Remodelling a Nanobody Interface on a LysR-Type Regulator Domain

The target is the HTH lysR-type domain-containing protein of Loigolactobacillus rennini, or one domain of it. LysR-type proteins are bacterial transcription regulators that bind DNA through a helix-turn-helix motif.

Target sequence: MMQREFDYQLTLRLKRHGVFFGPGVVEVLQLVGQYGSLNAAAQKMGMSYNKAWRIIHHAEKQWAIPLITSSVGGANGGGTQLAPAAKVLIQRYLAFEAAAQQQVDQLFSHYFADIKIGMSEAQMHEK

The binder is a nanobody of 114 residues, numbered sequentially along the chain rather than by an antibody scheme.

Starting nanobody sequence: QVQLQESGGGLVQAGGSLRLSCAASGSDFSKARMGWYRQAPGKQREFVAISKGEFIYVAGSVKGRFTISRDNAKNTVYLQMNSLEPEDTAVYYCNVLQNGNSYWGQGTQVTVSA

Co-folded model of the target and the binder:
């Protein structure tokens, strides 16, 4: 049985002059795509509309491209949808995350497979 | 406690099909990344497919043959494997990534005979 006594946590964020794209931004954008509404996406994440808007617009400034647009519709059908670039960037991010996790999981096993919780310093060297 | 249970593996002839299922419990995984990795004997575990919301990414080696889908009401992710080849023989592992935490199933064996 390949069970682990402890595991790792992996969070990948893209940065330029600071962090601007990562799991939080991707989740807000994903929810906008799902619900067609920035307000609904914000509510689902437990944040204010203004915070969700700032998160998205910071990412838009750093990418220098729109990530959300107004929905095309009739007189009362306006809302928010993902821009084409956002779908591409989310796809690329998820691919990057999946590939990175594959490598990190292997490295974690390599470096920690023989380390147990509560193991003494002497035991670490003799193994 | 998060638990993942894979099912649907087995022996199949080349050209055949199998459908894997992974039922997750212990949390609401509707927003989580769920997917599949595989490990052939003597090889490293490799990515197969993931689903996160409406977004799907499938490894190039299986694109067009494998399809990932999910049922959020059942906390279940599926892998439909068509046109199976002997090179697809591996242990297939369900993976869930939520809030930076990665969870793995026990694996289900898929064996494709020539």
């Amino acid at each position: 049985m390949m069970q682990r006594e402890f595991d790792y946590q992996l969070t990948l964020r893209l940065k330029r002059h600071g962090v601007f794209f990562g799991p939080g931004v991707v989740e807000v954008l994903q929810l906008v795509g799902q619900y067609g509404s920035l307000n609904a996406a914000a509510q689902k994440m437990g944040m204010s509309y203004n915070k969700a808007w700032r998160i998205i617009h910071h990412a838009e400034k750093q990418w220098a491209i729109p990530l959300i647009t107004s929905s095309v519709g009739g007189a009362n059908g306006g809302g928010t949808q993902l821009a084409p670039a956002a779908k591409v960037l989310i796809q690329r991010y998820l691919a990057f995350e999946a590939a990175a996790q594959q490598q990190v999981d292997q490295l974690f096993s390599h470096y920690f497979a023989d380390i147990k919780i509560g193991m003494s310093e002497a035991q670490m060297h003799e193994k | 406690q998060v638990q993942l249970q894979e099912s649907g593996g087995g022996l199949v002839q080349a050209g055949g099909s199998l459908r894997l299922s992974c039922a997750a419990s212990g949390s609401d995984f509707s927003k989580a990344r769920m997917g599949w990795y595989r490990q052939a004997p003597g090889k490293q575990r490799e990515f197969v497919a993931i689903s996160k919301g409406e977004f799907i990414y499938v490894a190039g080696s299986v694109k067009g043959r494998f399809t990932i889908s999910r049922d959020n009401a059942k906390n279940t992710v599926y892998l439909q494997m068509n046109s199976l080849e002997p090179e697809d023989t591996a242990v297939y592992y369900c993976n869930v990534l939520q809030n930076g935490n990665s969870y793995w199933g026990q694996g289900t064996q898929v064996t494709v005979s020539a």

The site lies mainly on target helices. One stretch, from Pro23 to Tyr35, offers Glu27 and Gln30; another, from Lys87 to Ser109, offers Ile90, Leu94, Ala95, Glu97, Ala98 and Gln101. Leu82, on a strand, adds to the greasy surface. The surface is thus mixed: hydrophobic patches edged by acidic and polar groups. The nanobody meets it with all three CDRs and part of its framework. Structures and binding effects alike are computed: they are at best sensible guesses from a structure prediction model, and nothing here was measured.

Each design below is compared with the parent, the best design up to that point.

Design 1. The replacement is I56T, in CDR2. In the parent, Ile56 contributes a hydrogen bond from its backbone to the target's Gln91, while its side chain makes no listed contact. The design is predicted to bind about as well as the parent, which stays in place. Thr56 keeps the same backbone hydrogen bond, so the side chain probably matters little here.

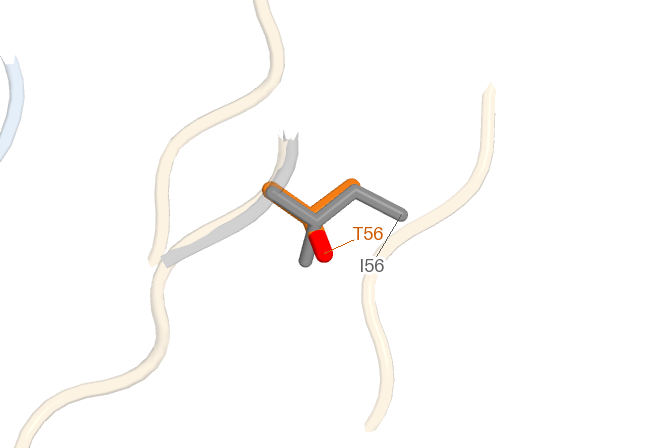
Close-up of I56T, with the old side chain in gray and the new one in orange; no target residue, which would be blue, is close enough to be drawn. In every panel, a dashed line is a polar contact in that particular model; the text follows the consensus of the predictions, so the two can differ.

Design 2. The replacement is K31N, in CDR1. Lys31 forms a salt bridge with the target's Glu27 and packs against Leu31 of the target. The design is expected to be a stronger binder, and it becomes the new parent, carrying Asn31 forward. Asn31 hydrogen-bonds to both Glu27 and Gln30. A neutral, polar side chain that engages two neighbours may make up for the lost charge pairing, although hydrogen bonds made elsewhere by Gln44 and Gly100 disappear.

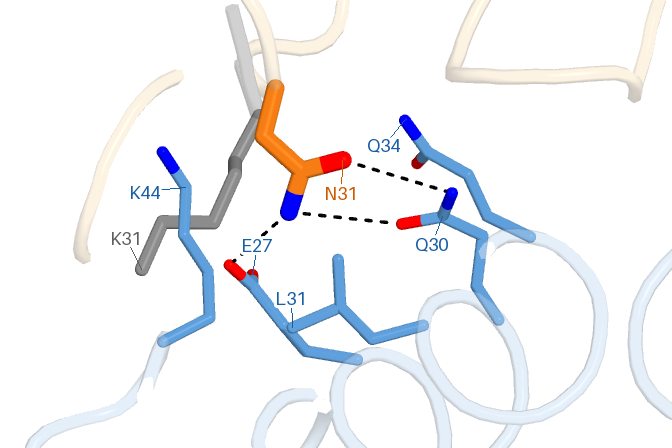
Close-up of K31N with target residues Glu27, Gln30, Leu31, Gln34 and Lys44.

Design 3. Two replacements come together: F55Y in CDR2 + L97Y in CDR3. Phe55 rests among the target's Gln30, Lys87, Ile90 and Leu94, while the binder's Leu97 lies against the target's Glu97. The pair ranks worse in the predictions, and the parent is kept. Tyr55 retains all of its predecessor's neighbours, and Tyr97 even adds a hydrogen bond to the backbone of the target's Leu10. The contacts therefore do not explain the loss, nor can it be assigned to either replacement.

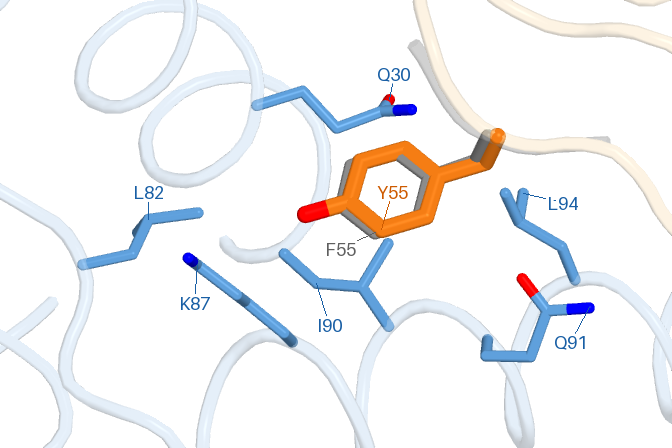
Close-up of F55Y with target residues Gln30, Leu82, Lys87, Ile90, Gln91 and Leu94.

Design 4. Here F55Y stands alone, again replacing the Phe that sits among Gln30, Lys87, Ile90 and Leu94. The predicted effect is negative, and the parent remains. Tyr55 touches the same four residues, so the contact list offers no explanation. What Tyr adds is a polar hydroxyl, which may be unwelcome on a partly greasy surface.

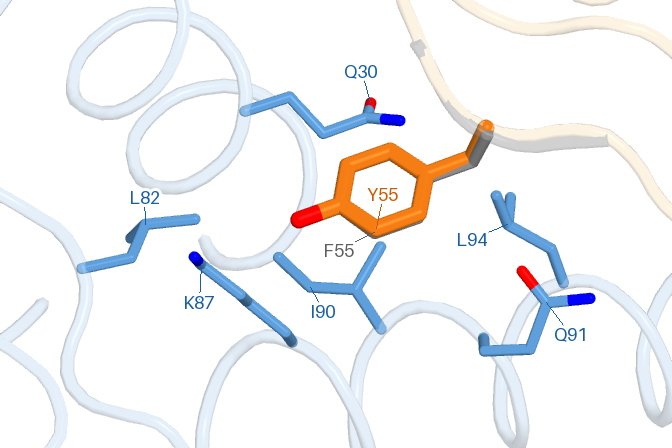
Close-up of F55Y as a single replacement, with target residues Gln30, Leu82, Lys87, Ile90, Gln91 and Leu94.

Design 5. F55R puts a long, positively charged side chain where Phe55 packs against Gln30, Lys87, Ile90 and Leu94. The design is predicted to diminish binding severely, so the parent stands. The model no longer settles on a trustworthy placement, which leaves no new contacts to interpret. A charge is probably a poor substitute for an aromatic ring beside Ile90 and Leu94.

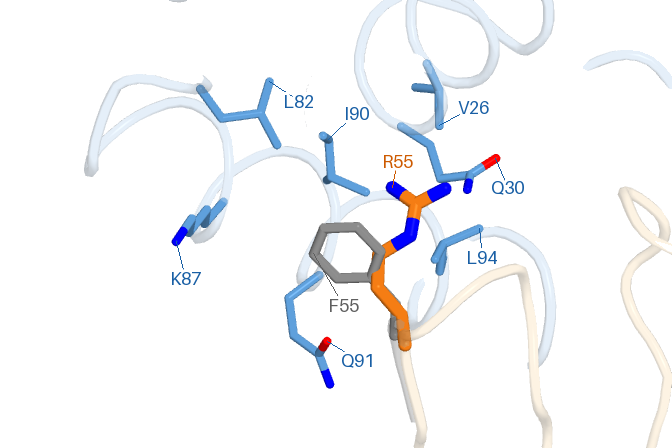
Close-up of F55R, laid onto the earlier design's pose, with target residues Val26, Gln30, Leu82, Lys87, Ile90, Gln91 and Leu94.

Design 6. The replacement is N95Q, in CDR3, where Asn95 hydrogen-bonds to the target's Gln101. The design is expected to be a weaker binder, and the parent is retained. Gln95 has only marginal contact with Gln101, and the hydrogen bonds that Arg33 and Ser102 made to that same residue vanish too. Gln carries the same amide group on a longer side chain, so length may be the problem.

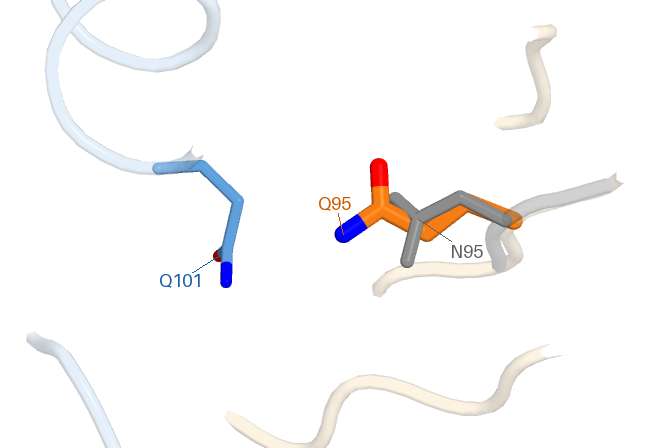
Close-up of N95Q with target residue Gln101.

Design 7. R33M changes a CDR1 residue that forms a salt bridge with the target's Glu97, hydrogen-bonds to Gln101 and packs on Ala98. This design ranks worse in the predictions; the parent does not change. Met33 still packs on Glu97 and Ala98, but it has no charge to pair with Glu97, a likely reason for the loss.

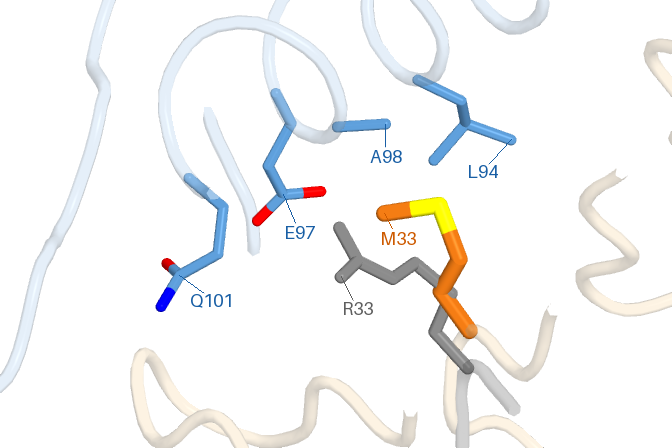
Close-up of R33M with target residues Leu94, Glu97, Ala98 and Gln101.

Design 8. G53D + F55Y are both in CDR2. Gly53 only grazes the target's Gln30, while Phe55 packs on Gln30, Lys87, Ile90 and Leu94. Together they are predicted to weaken binding greatly, and the parent holds its place. The model gives no reliable position for either new side chain. Since F55Y alone cost less against this same parent, Asp53 probably adds harm of its own, perhaps by placing bulk and charge where there was no side chain.

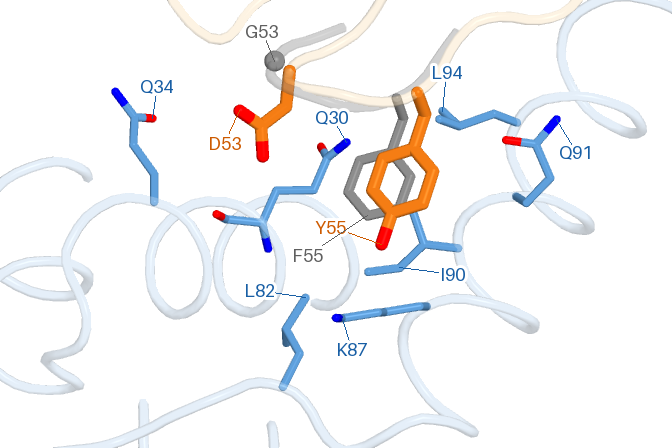
Close-up of G53D + F55Y with target residues Gln30, Gln34, Leu82, Lys87, Ile90, Gln91 and Leu94.

Design 9. The replacement is K52Y, in CDR2. Lys52 forms a salt bridge with the target's Glu27 and packs on Leu94. The design is predicted to boost binding and becomes the parent, so Tyr52 joins Asn31. Tyr52 packs on Gln30 and Leu94, while Asn31 now reaches the target's Tyr35. The broad aromatic ring may repay the lost salt bridge, even though Arg33 gives up its hydrogen bond to Gln101.

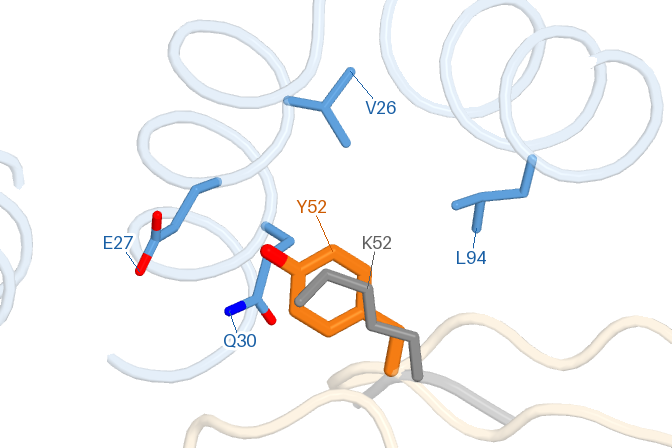
Close-up of K52Y with target residues Val26, Glu27, Gln30 and Leu94.

Design 10. A32S, in CDR1, is combined with F55Y. Ala32 has no steady contact with the target; Phe55 packs on Gln30, Leu82, Lys87, Ile90 and Leu94. The pair is expected to be a far weaker binder, and the parent is unchanged. Tyr55 keeps every neighbour except Leu82, and Ser32 still touches nothing steadily. Tyr's hydroxyl may again be a poor fit, but the share owed to A32S is unknown.

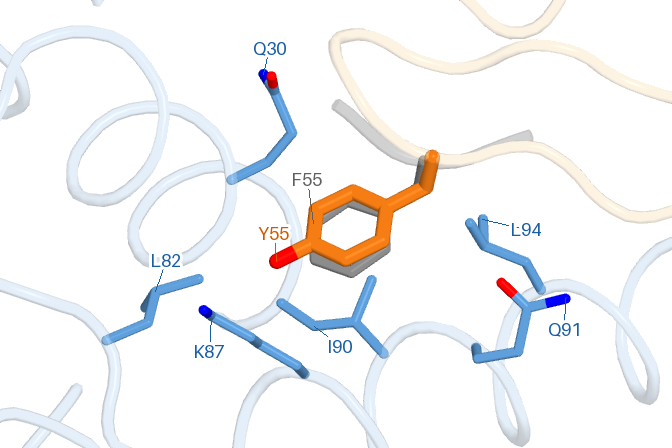
Close-up of F55Y, from the design that also carries A32S, with target residues Gln30, Leu82, Lys87, Ile90, Gln91 and Leu94.

Design 11. I56S returns to the CDR2 residue whose backbone hydrogen-bonds to the target's Gln91. The predicted effect is close to nil, and the parent stays. Ser56 preserves that hydrogen bond, as Thr did, which suggests that the backbone does the work here.

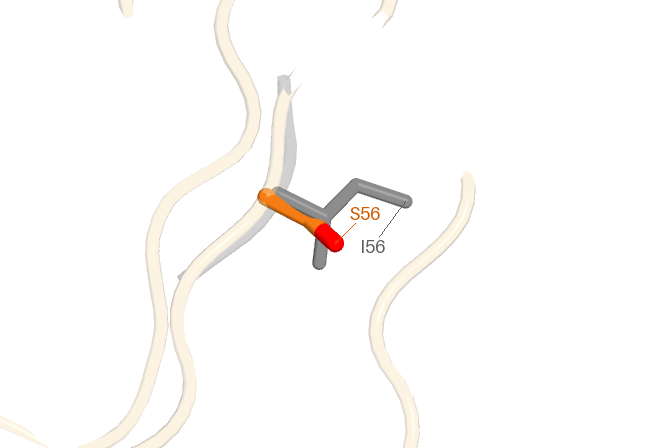
Close-up of I56S; no target residue is close enough to be drawn.

Design 12. The replacements are S30F in CDR1 + Y57V in CDR2. Ser30 offers a backbone hydrogen bond to the target's Gln34, and Tyr57 packs on Ala95 and Ala98. The design ranks better in the predictions and becomes the parent, carrying both forward. Phe30 keeps the backbone hydrogen bond and also packs on Leu31 and Lys44, while Val57 packs on Leu94 and Ala95. Nearby, the binder's Asp28 gains a salt bridge with Lys44. Added hydrophobic contact from Phe30 may help, but the two replacements were not separated.

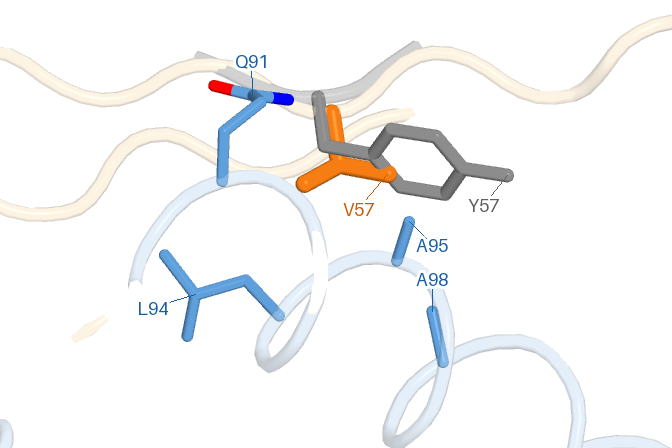
Close-up of Y57V, from the design that also carries S30F, with target residues Gln91, Leu94, Ala95 and Ala98.

Design 13. Y52I replaces the ring that packs on Gln30 and Leu94. It is predicted to diminish binding, so Tyr52 remains in the parent. Ile52 packs on the same two residues, but it is smaller and lacks an aromatic face, which may be why it serves less well. Asp28 also loses its salt bridge with Lys44.

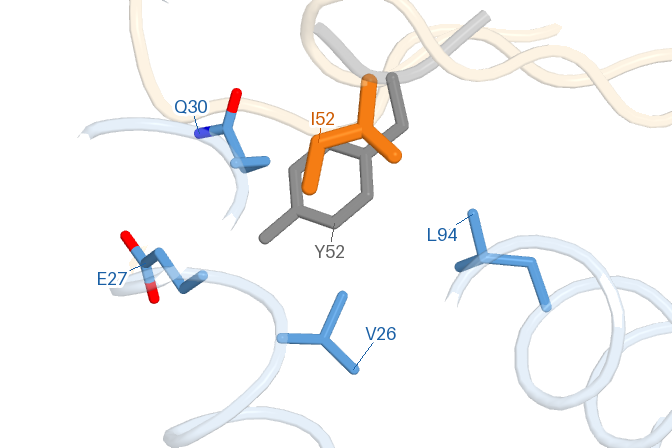
Close-up of Y52I with target residues Val26, Glu27, Gln30 and Leu94.

Design 14. R33F removes the Arg that forms a salt bridge with the target's Glu97. The predicted effect is strongly negative, and the parent is kept. No dependable placement emerges for Phe33. An aromatic ring cannot supply the positive charge that Glu97 presumably favors.

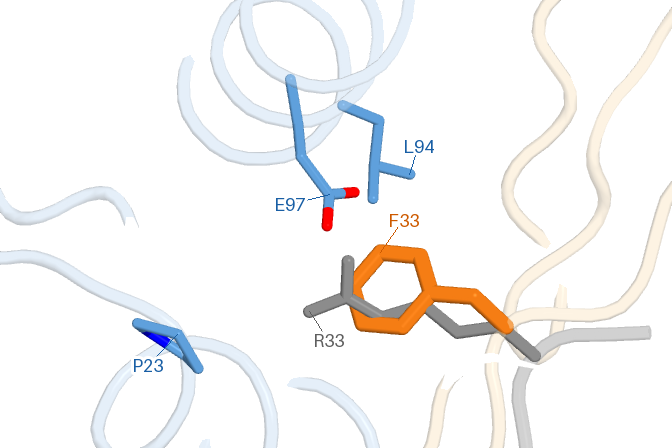
Close-up of R33F with target residues Pro23, Leu94 and Glu97.

Design 15. R33T tests a small, polar side chain in place of the same salt-bridging Arg. This design is expected to be a weaker binder, and the parent stands. Thr33 makes only slight contact with Glu97, the nanobody shifts on the target, and Asp28 loses its salt bridge with Lys44. The missing positive charge again offers a plausible reason.

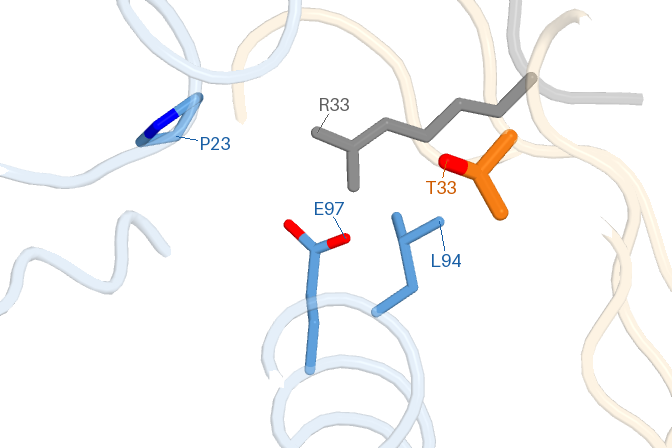
Close-up of R33T with target residues Pro23, Leu94 and Glu97.

Design 16. F55E places a negative charge where Phe55 packs on Gln30, Leu82, Lys87, Ile90 and Leu94. The design ranks far worse in the predictions, leaving the parent as it was. The model finds no convincing placement for Glu55. Lys87 is nearby, yet its opposite charge evidently does not rescue the prediction; losing the hydrophobic ring probably matters more.

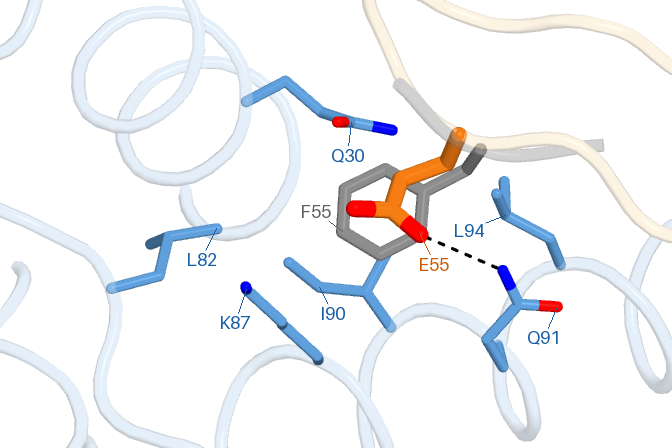
Close-up of F55E with target residues Gln30, Leu82, Lys87, Ile90, Gln91 and Leu94.

Design 17. F30I in CDR1 + G100L in CDR3 are tried together. Phe30 packs on Leu31 and Lys44 and makes a backbone hydrogen bond to Gln34; Gly100 only grazes Gln9. The design is predicted to match the parent, which is retained. Ile30 keeps the backbone hydrogen bond and packs on Gln34 and Tyr35 instead, while Leu100 gains nothing notable. Another hydrophobic residue may suit position 30, though paired replacements can mask opposite effects.

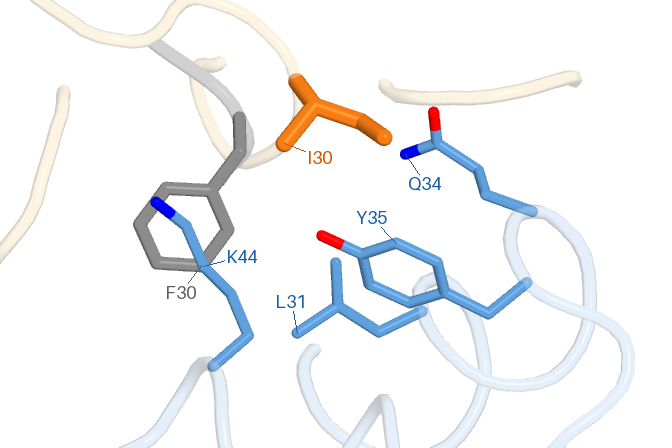
Close-up of F30I, from the design that also carries G100L, with target residues Leu31, Gln34, Tyr35 and Lys44.

The overall best is therefore design 12, which carries S30F + K31N + K52Y + Y57V and is predicted to bind far better than the starting nanobody.

Final nanobody sequence: QVQLQESGGGLVQAGGSLRLSCAASGSDFFNARMGWYRQAPGKQREFVAISYGEFIVVAGSVKGRFTISRDNAKNTVYLQMNSLEPEDTAVYYCNVLQNGNSYWGQGTQVTVSA

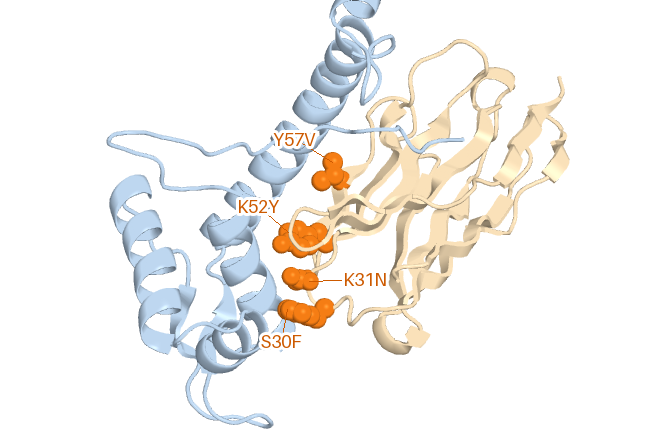
The whole final complex, with the target in pale blue, the binder in pale orange and the side chains that differ from the start as orange spheres.

What does this target want from a binder? The predictions favor Phe at position 55, resting among Gln30, Leu82, Lys87, Ile90 and Leu94. Tyr is worse there even alone, and either charge is far worse. They also favor Arg at 33, facing Glu97: Met, Thr and Phe all lose ground. At 52, aromatic Tyr outranks both Lys and Ile beside Gln30 and Leu94. At 31, neutral Asn outranks Lys near Glu27, and at 95, Asn outranks the longer Gln near Gln101.

Other lessons are looser. Phe30 and Val57 help as a pair, with their separate shares unknown. Position 56 tolerates Ile, Thr or Ser, apparently because its backbone makes the contact with Gln91. Asp at 53 is best avoided, a judgment drawn from comparing two designs. The effects of changes at 32, 97 and 100 remain unresolved, since each was tried only alongside another replacement. In short, the predictions favor an aromatic, uncharged CDR2 face against the greasy patch, with a positive charge held opposite Glu97.